Interviewer: The starting design is a nanobody against a glutaredoxin domain-containing protein from Flavobacteriaceae.

Target: MKLTVKTIILNTFFSLIFLFNTSVIEDQNQFKNNNIQDVIIVYGSDTCHYCLDTKTFLNKNNIKYTYYDIDENEKALNEMLNKLREKKISVSDLKIPVIDKNGNIFTNNIKFEDFLNKIKE

Starting design: QVQLVESGGGLVQAGGSLRLSCAASGRGSIILAMAWFRRAPGKEREFVAAIIFLDDETYYTDSVKGRFTISRDHAKNTVSLQMNSLRPEDTAVYYCAADLIRSDDDEEPISWGQGTRVTVSA

Computed backbone of the complex, before any changes:
């Protein structure tokens, strides 16, 4: 059994800060949608079969992406974790790969076929 | 797999202090956080303290705040729990736990130590 006290405390604290800042930021997103090319970052590991299958899927669909191996790249690991924290996504029970698509961060926490389709959308 | 070994338990009188240590070793998944849990006789395992490896942020259950301190030795990959002003109700088996990044559905997200016994006599 796992107790995730960290997630509860962090969610409450960041929610207060996030509500204050969100009202200022919302209008900026419409300016950035003039470019049709997606920016996709994949955080994974070469020993992770889901991570390898994700790369295969993206290659077969001619989708451009940047891949970071978090086992070998501590800067990429910390970058991924900071992005998850900023989006208030729990890192307890975290499963890779993690995707950053145009600033939208999501993890391998749903049915894998749905996860792959979410990258392509 | 990451292996966790606790040490530092023992018998101490109320008001005394103990320092628990947890050493993480072995090849395995990346550790995101380490925590201490305890199980008193006849009770469920309960959270005591945690430290987040990204930024060393710490968390405590209310009953130990101000008395217990969790800390990390980056050089030795160890986490310690300094327990001061011990009370008989702190008597428990103390377990170290590590939150790990998973790469497969079959992997356990948590690695657990075998525990170290702390007995606080009145």

How does it sit?

Designer: All structures and binding changes here are computed, not measured. Numbering each chain sequentially, binder Ile30 and Leu32 in CDR1 and Leu54 in CDR2 cover a largely hydrophobic patch around target Leu77, Leu81 and Val91. CDR3 runs along the target loop from Asp93 to Ile96 and reaches Cys48 through Tyr50.

Interviewer: What does the binder mutation Asp55Asn do to engagement?

Designer: Predicted engagement hardly changes. The neutral amide gives up a salt bridge to target Arg85, suggesting that this CDR2 charge is dispensable. Asp55 stays.

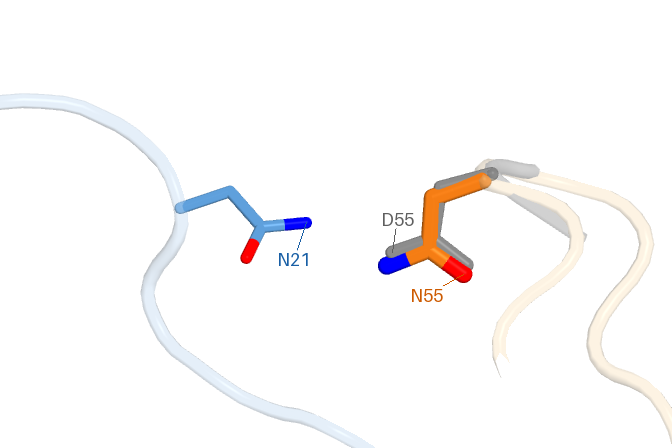
Asp55Asn near target Asn21, with the old side chain gray, the new one orange and target residues blue. Each close-up shows one of several predicted models, with close polar atoms joined by dashes; the text counts only contacts that most of the models share.

Interviewer: Is the Asp105Asn mutant a worse binder?

Designer: Yes, it is predicted to be far worse. In CDR3, Asp105 hydrogen-bonds to target Tyr50 and forms a salt bridge with Lys95. The mutant cannot be placed reliably, but asparagine is so similar in shape that the lost charge probably matters.

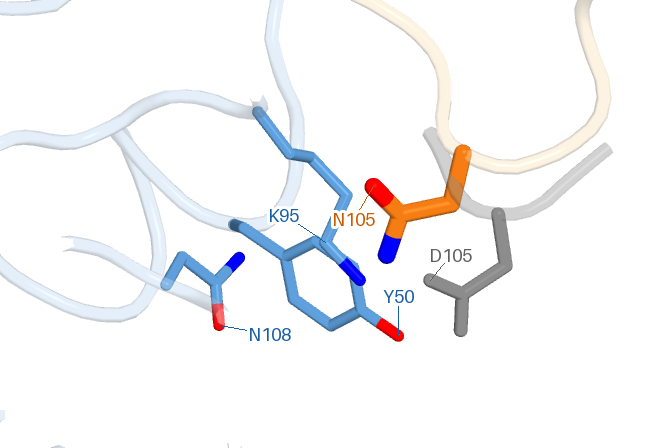
Asp105Asn with target Tyr50, Lys95 and Asn108.

Interviewer: Does Ile101Tyr bind more tightly?

Designer: No, computed binding is far weaker. Ile101 in CDR3 nestles against target Leu94 and Ile96. The mutant's pose is uncertain, but a large ring with a polar tip may not fit there.

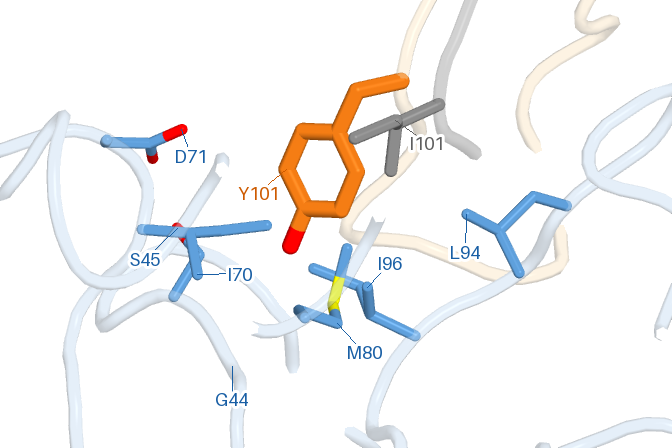
Ile101Tyr with target residues including Ile70, Leu94 and Ile96.

Interviewer: Is Arg102His an improvement?

Designer: No, a large predicted regression. Binder Arg102 pairs its backbone with target Leu94 and Ile96 and its charge with Asp93. Histidine yields no dependable pose. Shorter and mostly neutral, it probably cannot maintain that salt bridge.

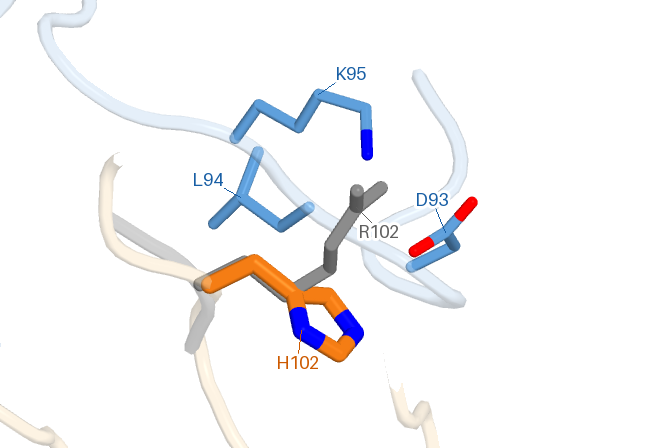
Arg102His with target Asp93, Leu94 and Lys95.

Interviewer: What follows from Leu32Tyr and Ser103Asp together?

Designer: Much weaker predicted engagement. Leu32 touches target Leu81, Val91 and Leu94, while binder Ser103 touches target Cys48 and Ile96. The mutant's placement is unresolved, and neither mutation can be blamed alone.

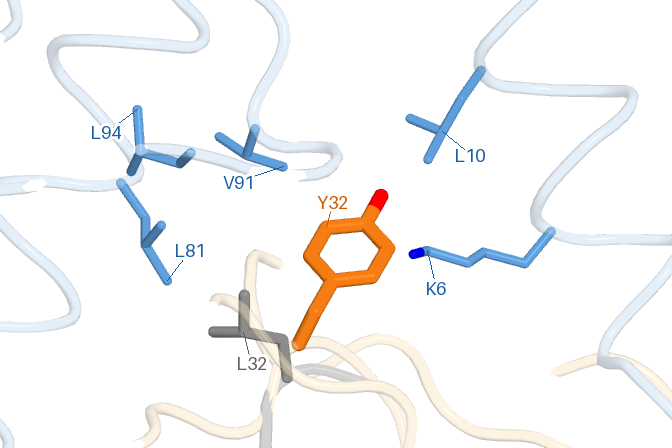
Leu32Tyr with target Lys6, Leu10, Leu81, Val91 and Leu94.

Interviewer: Is the binder worse with Leu32Trp?

Designer: No, it is predicted to bind better and becomes the working design. Tryptophan keeps target Leu81 and Val91 and trades Leu94 for Phe18, perhaps burying more hydrophobic surface. The pose shifts, bringing binder Ile30 against target Asp71 and binder Arg72 into a salt bridge with target Glu74. Binder Ile101 and Asp104 lose target Ile96 and His49, respectively.

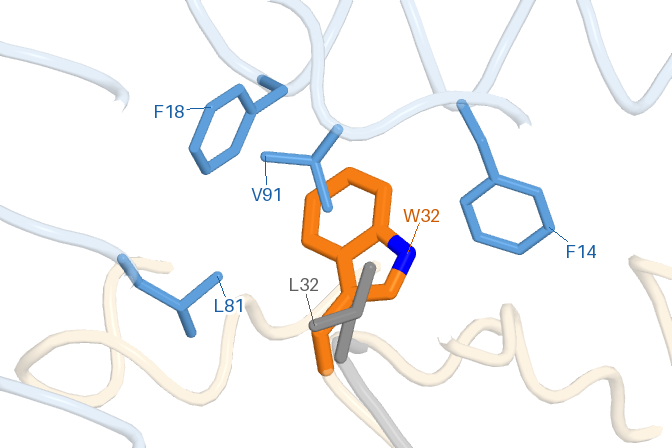
Leu32Trp with target Phe14, Phe18, Leu81 and Val91.

Interviewer: Does Asp105Leu bind more tightly than that working design?

Designer: No, modelled binding is far weaker, with no trustworthy pose. Leucine can supply neither aspartate's hydrogen bond to target Tyr50 nor its salt bridge to Lys95, which likely explains the loss.

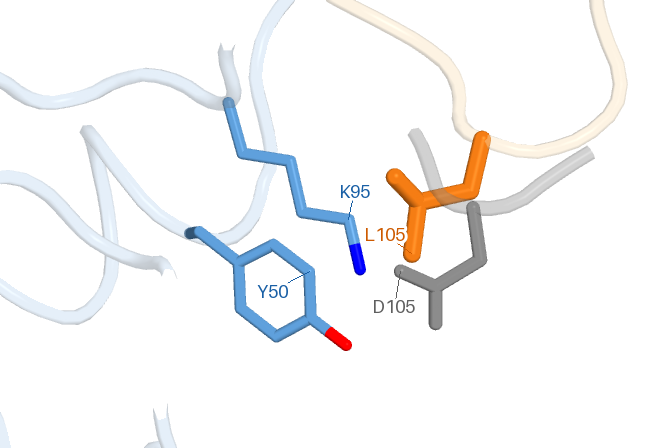
Asp105Leu with target Tyr50 and Lys95.

Interviewer: Does Leu54Tyr improve binding?

Designer: No, predicted binding falls steeply. Leu54 lies against a target helix at Asn78, Leu81 and Asn82. Tyrosine may be too bulky to sit the same way, though no reliable pose shows this.

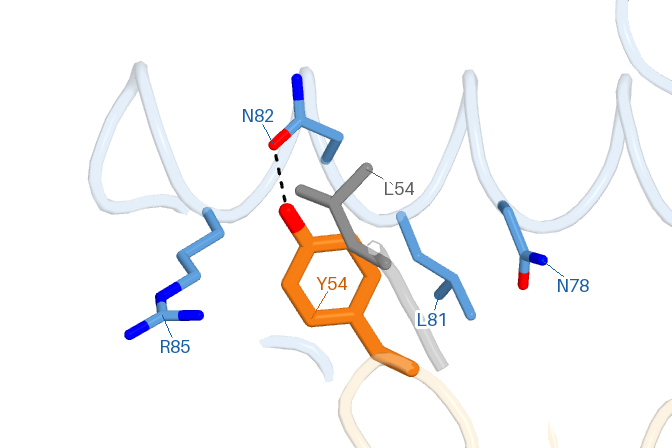
Leu54Tyr with target Asn78, Leu81, Asn82 and Arg85.

Interviewer: How does Glu57Pro affect engagement?

Designer: Essentially no change is expected, so Glu57 stays. This CDR2 position loses a salt bridge to target Arg85, and a shift takes binder Trp32 off target Leu81. Pairing with Arg85 again seems to count for little.

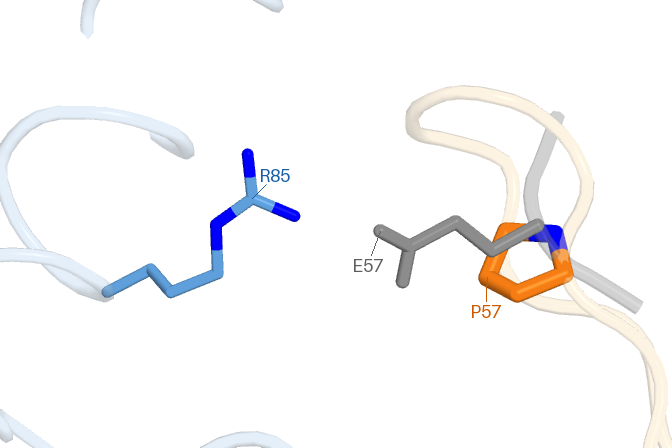
Glu57Pro with target Arg85.

Interviewer: Is Ile52Val a worse binder?

Designer: No, it is predicted to bind about the same and is not kept. Ile52 in CDR2 rests on target Ile17, whereas the smaller valine only grazes Ile17 and Phe18. Binder Ile101 regains target Ile96, while binder Arg45 meets the similarly charged target Lys6. These changes may offset one another.

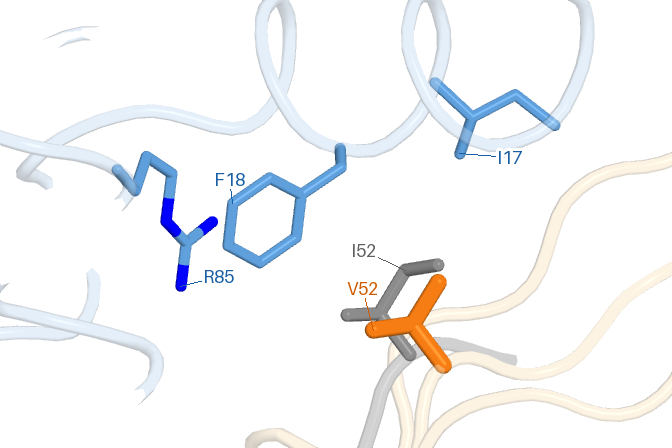
Ile52Val with target Ile17, Phe18 and Arg85.

Interviewer: Does Pro109Tyr tighten binding?

Designer: No, computed binding is weaker. Pro109 in CDR3 only brushes target Asn11 and Asp93, while tyrosine leans on target Lys6 in a shifted pose. Binder Asp104 and Trp112 also gain target His49 and Val5, respectively, so the contacts do not explain the decline.

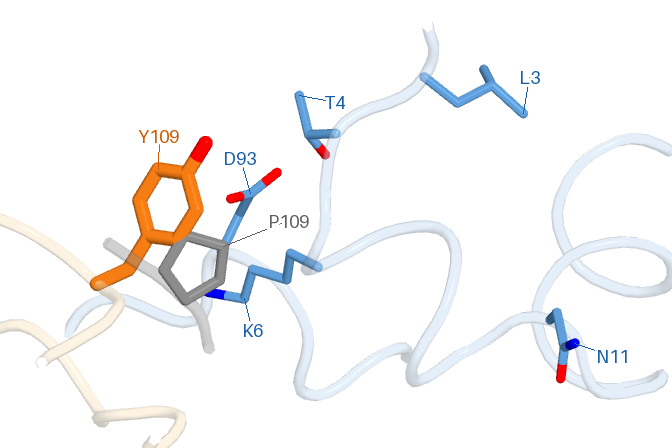
Pro109Tyr with target residues including Lys6, Asn11 and Asp93.

Interviewer: Are Trp32Ile and Glu107Asp together an improvement?

Designer: Yes, a predicted improvement, and both enter the working design. Ile32 keeps target Leu81 and Val91 but leaves Phe18. As the pose shifts, binder Ile101 regains target Ile96, binder Arg102 settles against target Asp93, and binder Arg72 loses its salt bridge. CDR3 may be better seated. Its residue 107 has no consistent target contact before or after, but neither mutation can take sole credit.

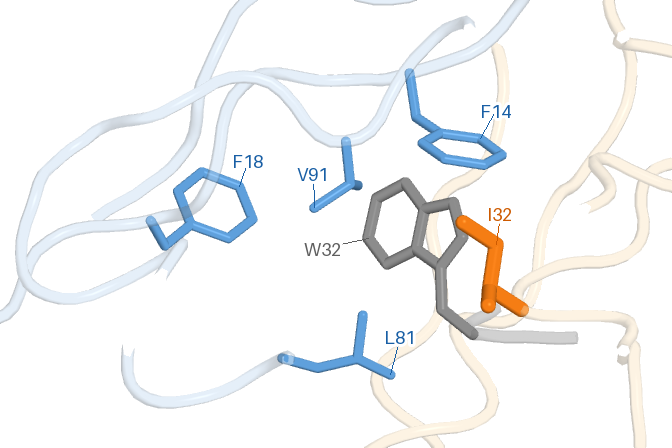
Trp32Ile with target Phe14, Phe18, Leu81 and Val91.

Interviewer: What does Leu54Tyr do on this background?

Designer: It weakens predicted engagement. Tyrosine keeps leucine's partners, reaches target Arg85 and hydrogen-bonds to Asn82. But the pose moves, and although binder Phe37 gains target Ile9, binder Ile32 loses target Leu81. The ring may disturb neighbouring packing.

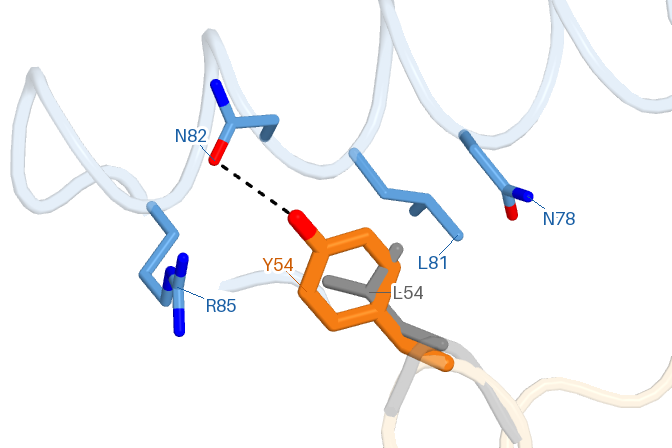
Leu54Tyr with target Asn78, Leu81, Asn82 and Arg85.

Interviewer: Is binding worse after Asp105Phe?

Designer: Yes, far worse in the prediction, and the pose is uncertain. A ring could in principle stack on target Tyr50, but it cannot replace aspartate's hydrogen bond there or its salt bridge with Lys95.

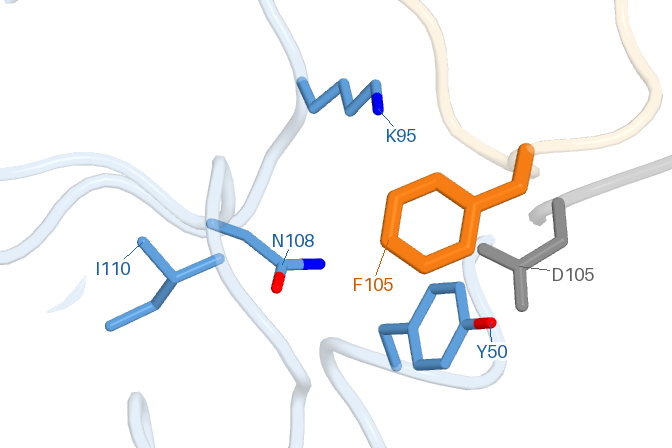
Asp105Phe with target Tyr50, Lys95, Asn108 and Ile110.

Interviewer: Does Met34Gln bind more tightly?

Designer: No, modelled binding is essentially unchanged, so Met34 stays. This CDR1 methionine has no lasting target contact, and glutamine merely skims target Phe13 in a shifted pose. The position appears peripheral.

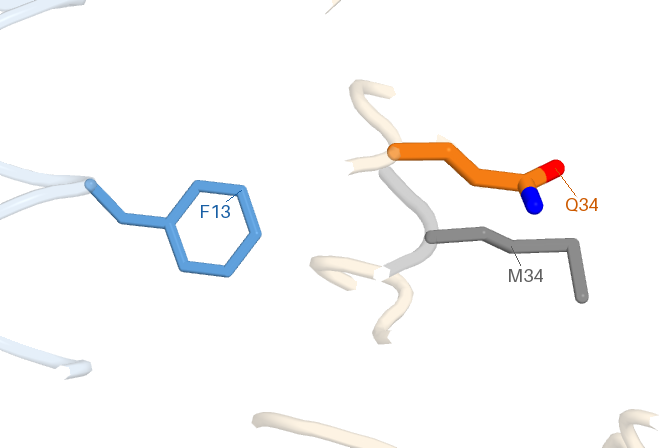
Met34Gln with target Phe13.

Interviewer: Is Ser103Lys an improvement?

Designer: Yes, predicted binding improves, and Lys103 joins the working design. Serine here touches only target Cys48. With a shift in pose, lysine lies against target Cys48 and Ile96, hydrogen-bonds to Ser45 and Thr47, and forms a salt bridge with Asp71. Its long hydrocarbon stem and charged tip seem to suit this mixed site.

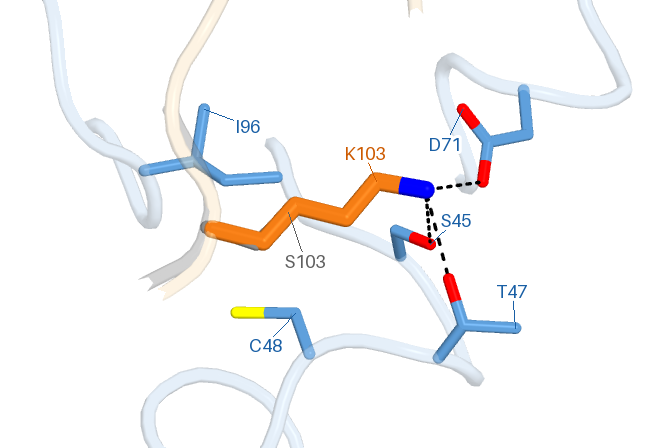
Ser103Lys with target Ser45, Thr47, Cys48, Asp71 and Ile96.

Interviewer: What does Asp104Trp mean for engagement?

Designer: Much weaker engagement is predicted. Asp104 sits at the fringe of target Tyr50 and Lys95, while tryptophan rests on target His49. That contact does not explain the drop, though added bulk or lost charge might unsettle CDR3.

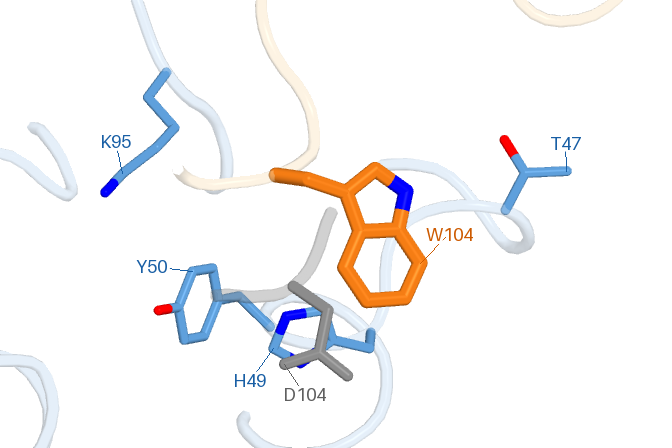
Asp104Trp with target Thr47, His49, Tyr50 and Lys95.

Interviewer: Which design ranks highest overall?

Designer: The one carrying Leu32Ile, Ser103Lys and Glu107Asp relative to the start. It is predicted to bind far better than the start, with a confidently modelled interface.

Final design: QVQLVESGGGLVQAGGSLRLSCAASGRGSIIIAMAWFRRAPGKEREFVAAIIFLDDETYYTDSVKGRFTISRDHAKNTVSLQMNSLRPEDTAVYYCAADLIRKDDDDEPISWGQGTRVTVSA

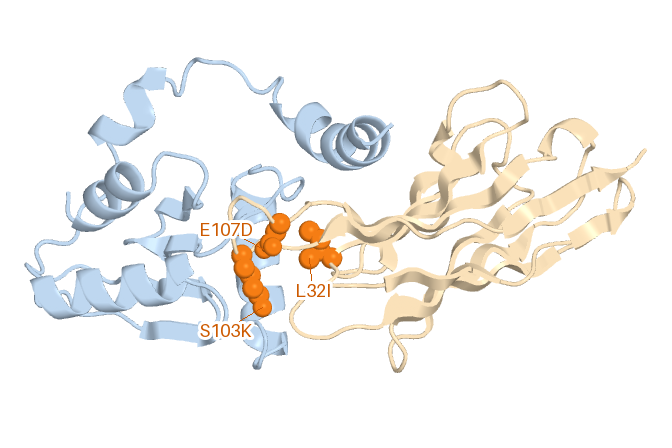
The final complex, with the target pale blue, the binder pale orange and side chains that differ from the start as orange spheres.

Interviewer: What does this target want from a binder?

Designer: The predictions favor a CDR3 with aliphatic Ile101 against target Leu94 and Ile96, and three matched charges: binder Arg102, Lys103 and Asp105 facing target Asp93, Asp71 and Lys95, respectively. Around target Leu77, Leu81 and Val91, they favor hydrophobic side chains, here binder Ile30, Ile32 and Leu54, although position 32 also accommodates tryptophan.

Binder positions 34, 52, 55 and 57 each tolerate the one substitution tried. The predictions argue against removing the negative charge at 105, and against histidine at 102, tryptophan at 104, or tyrosine at 54, 101 or 109, even where the larger ring adds contacts.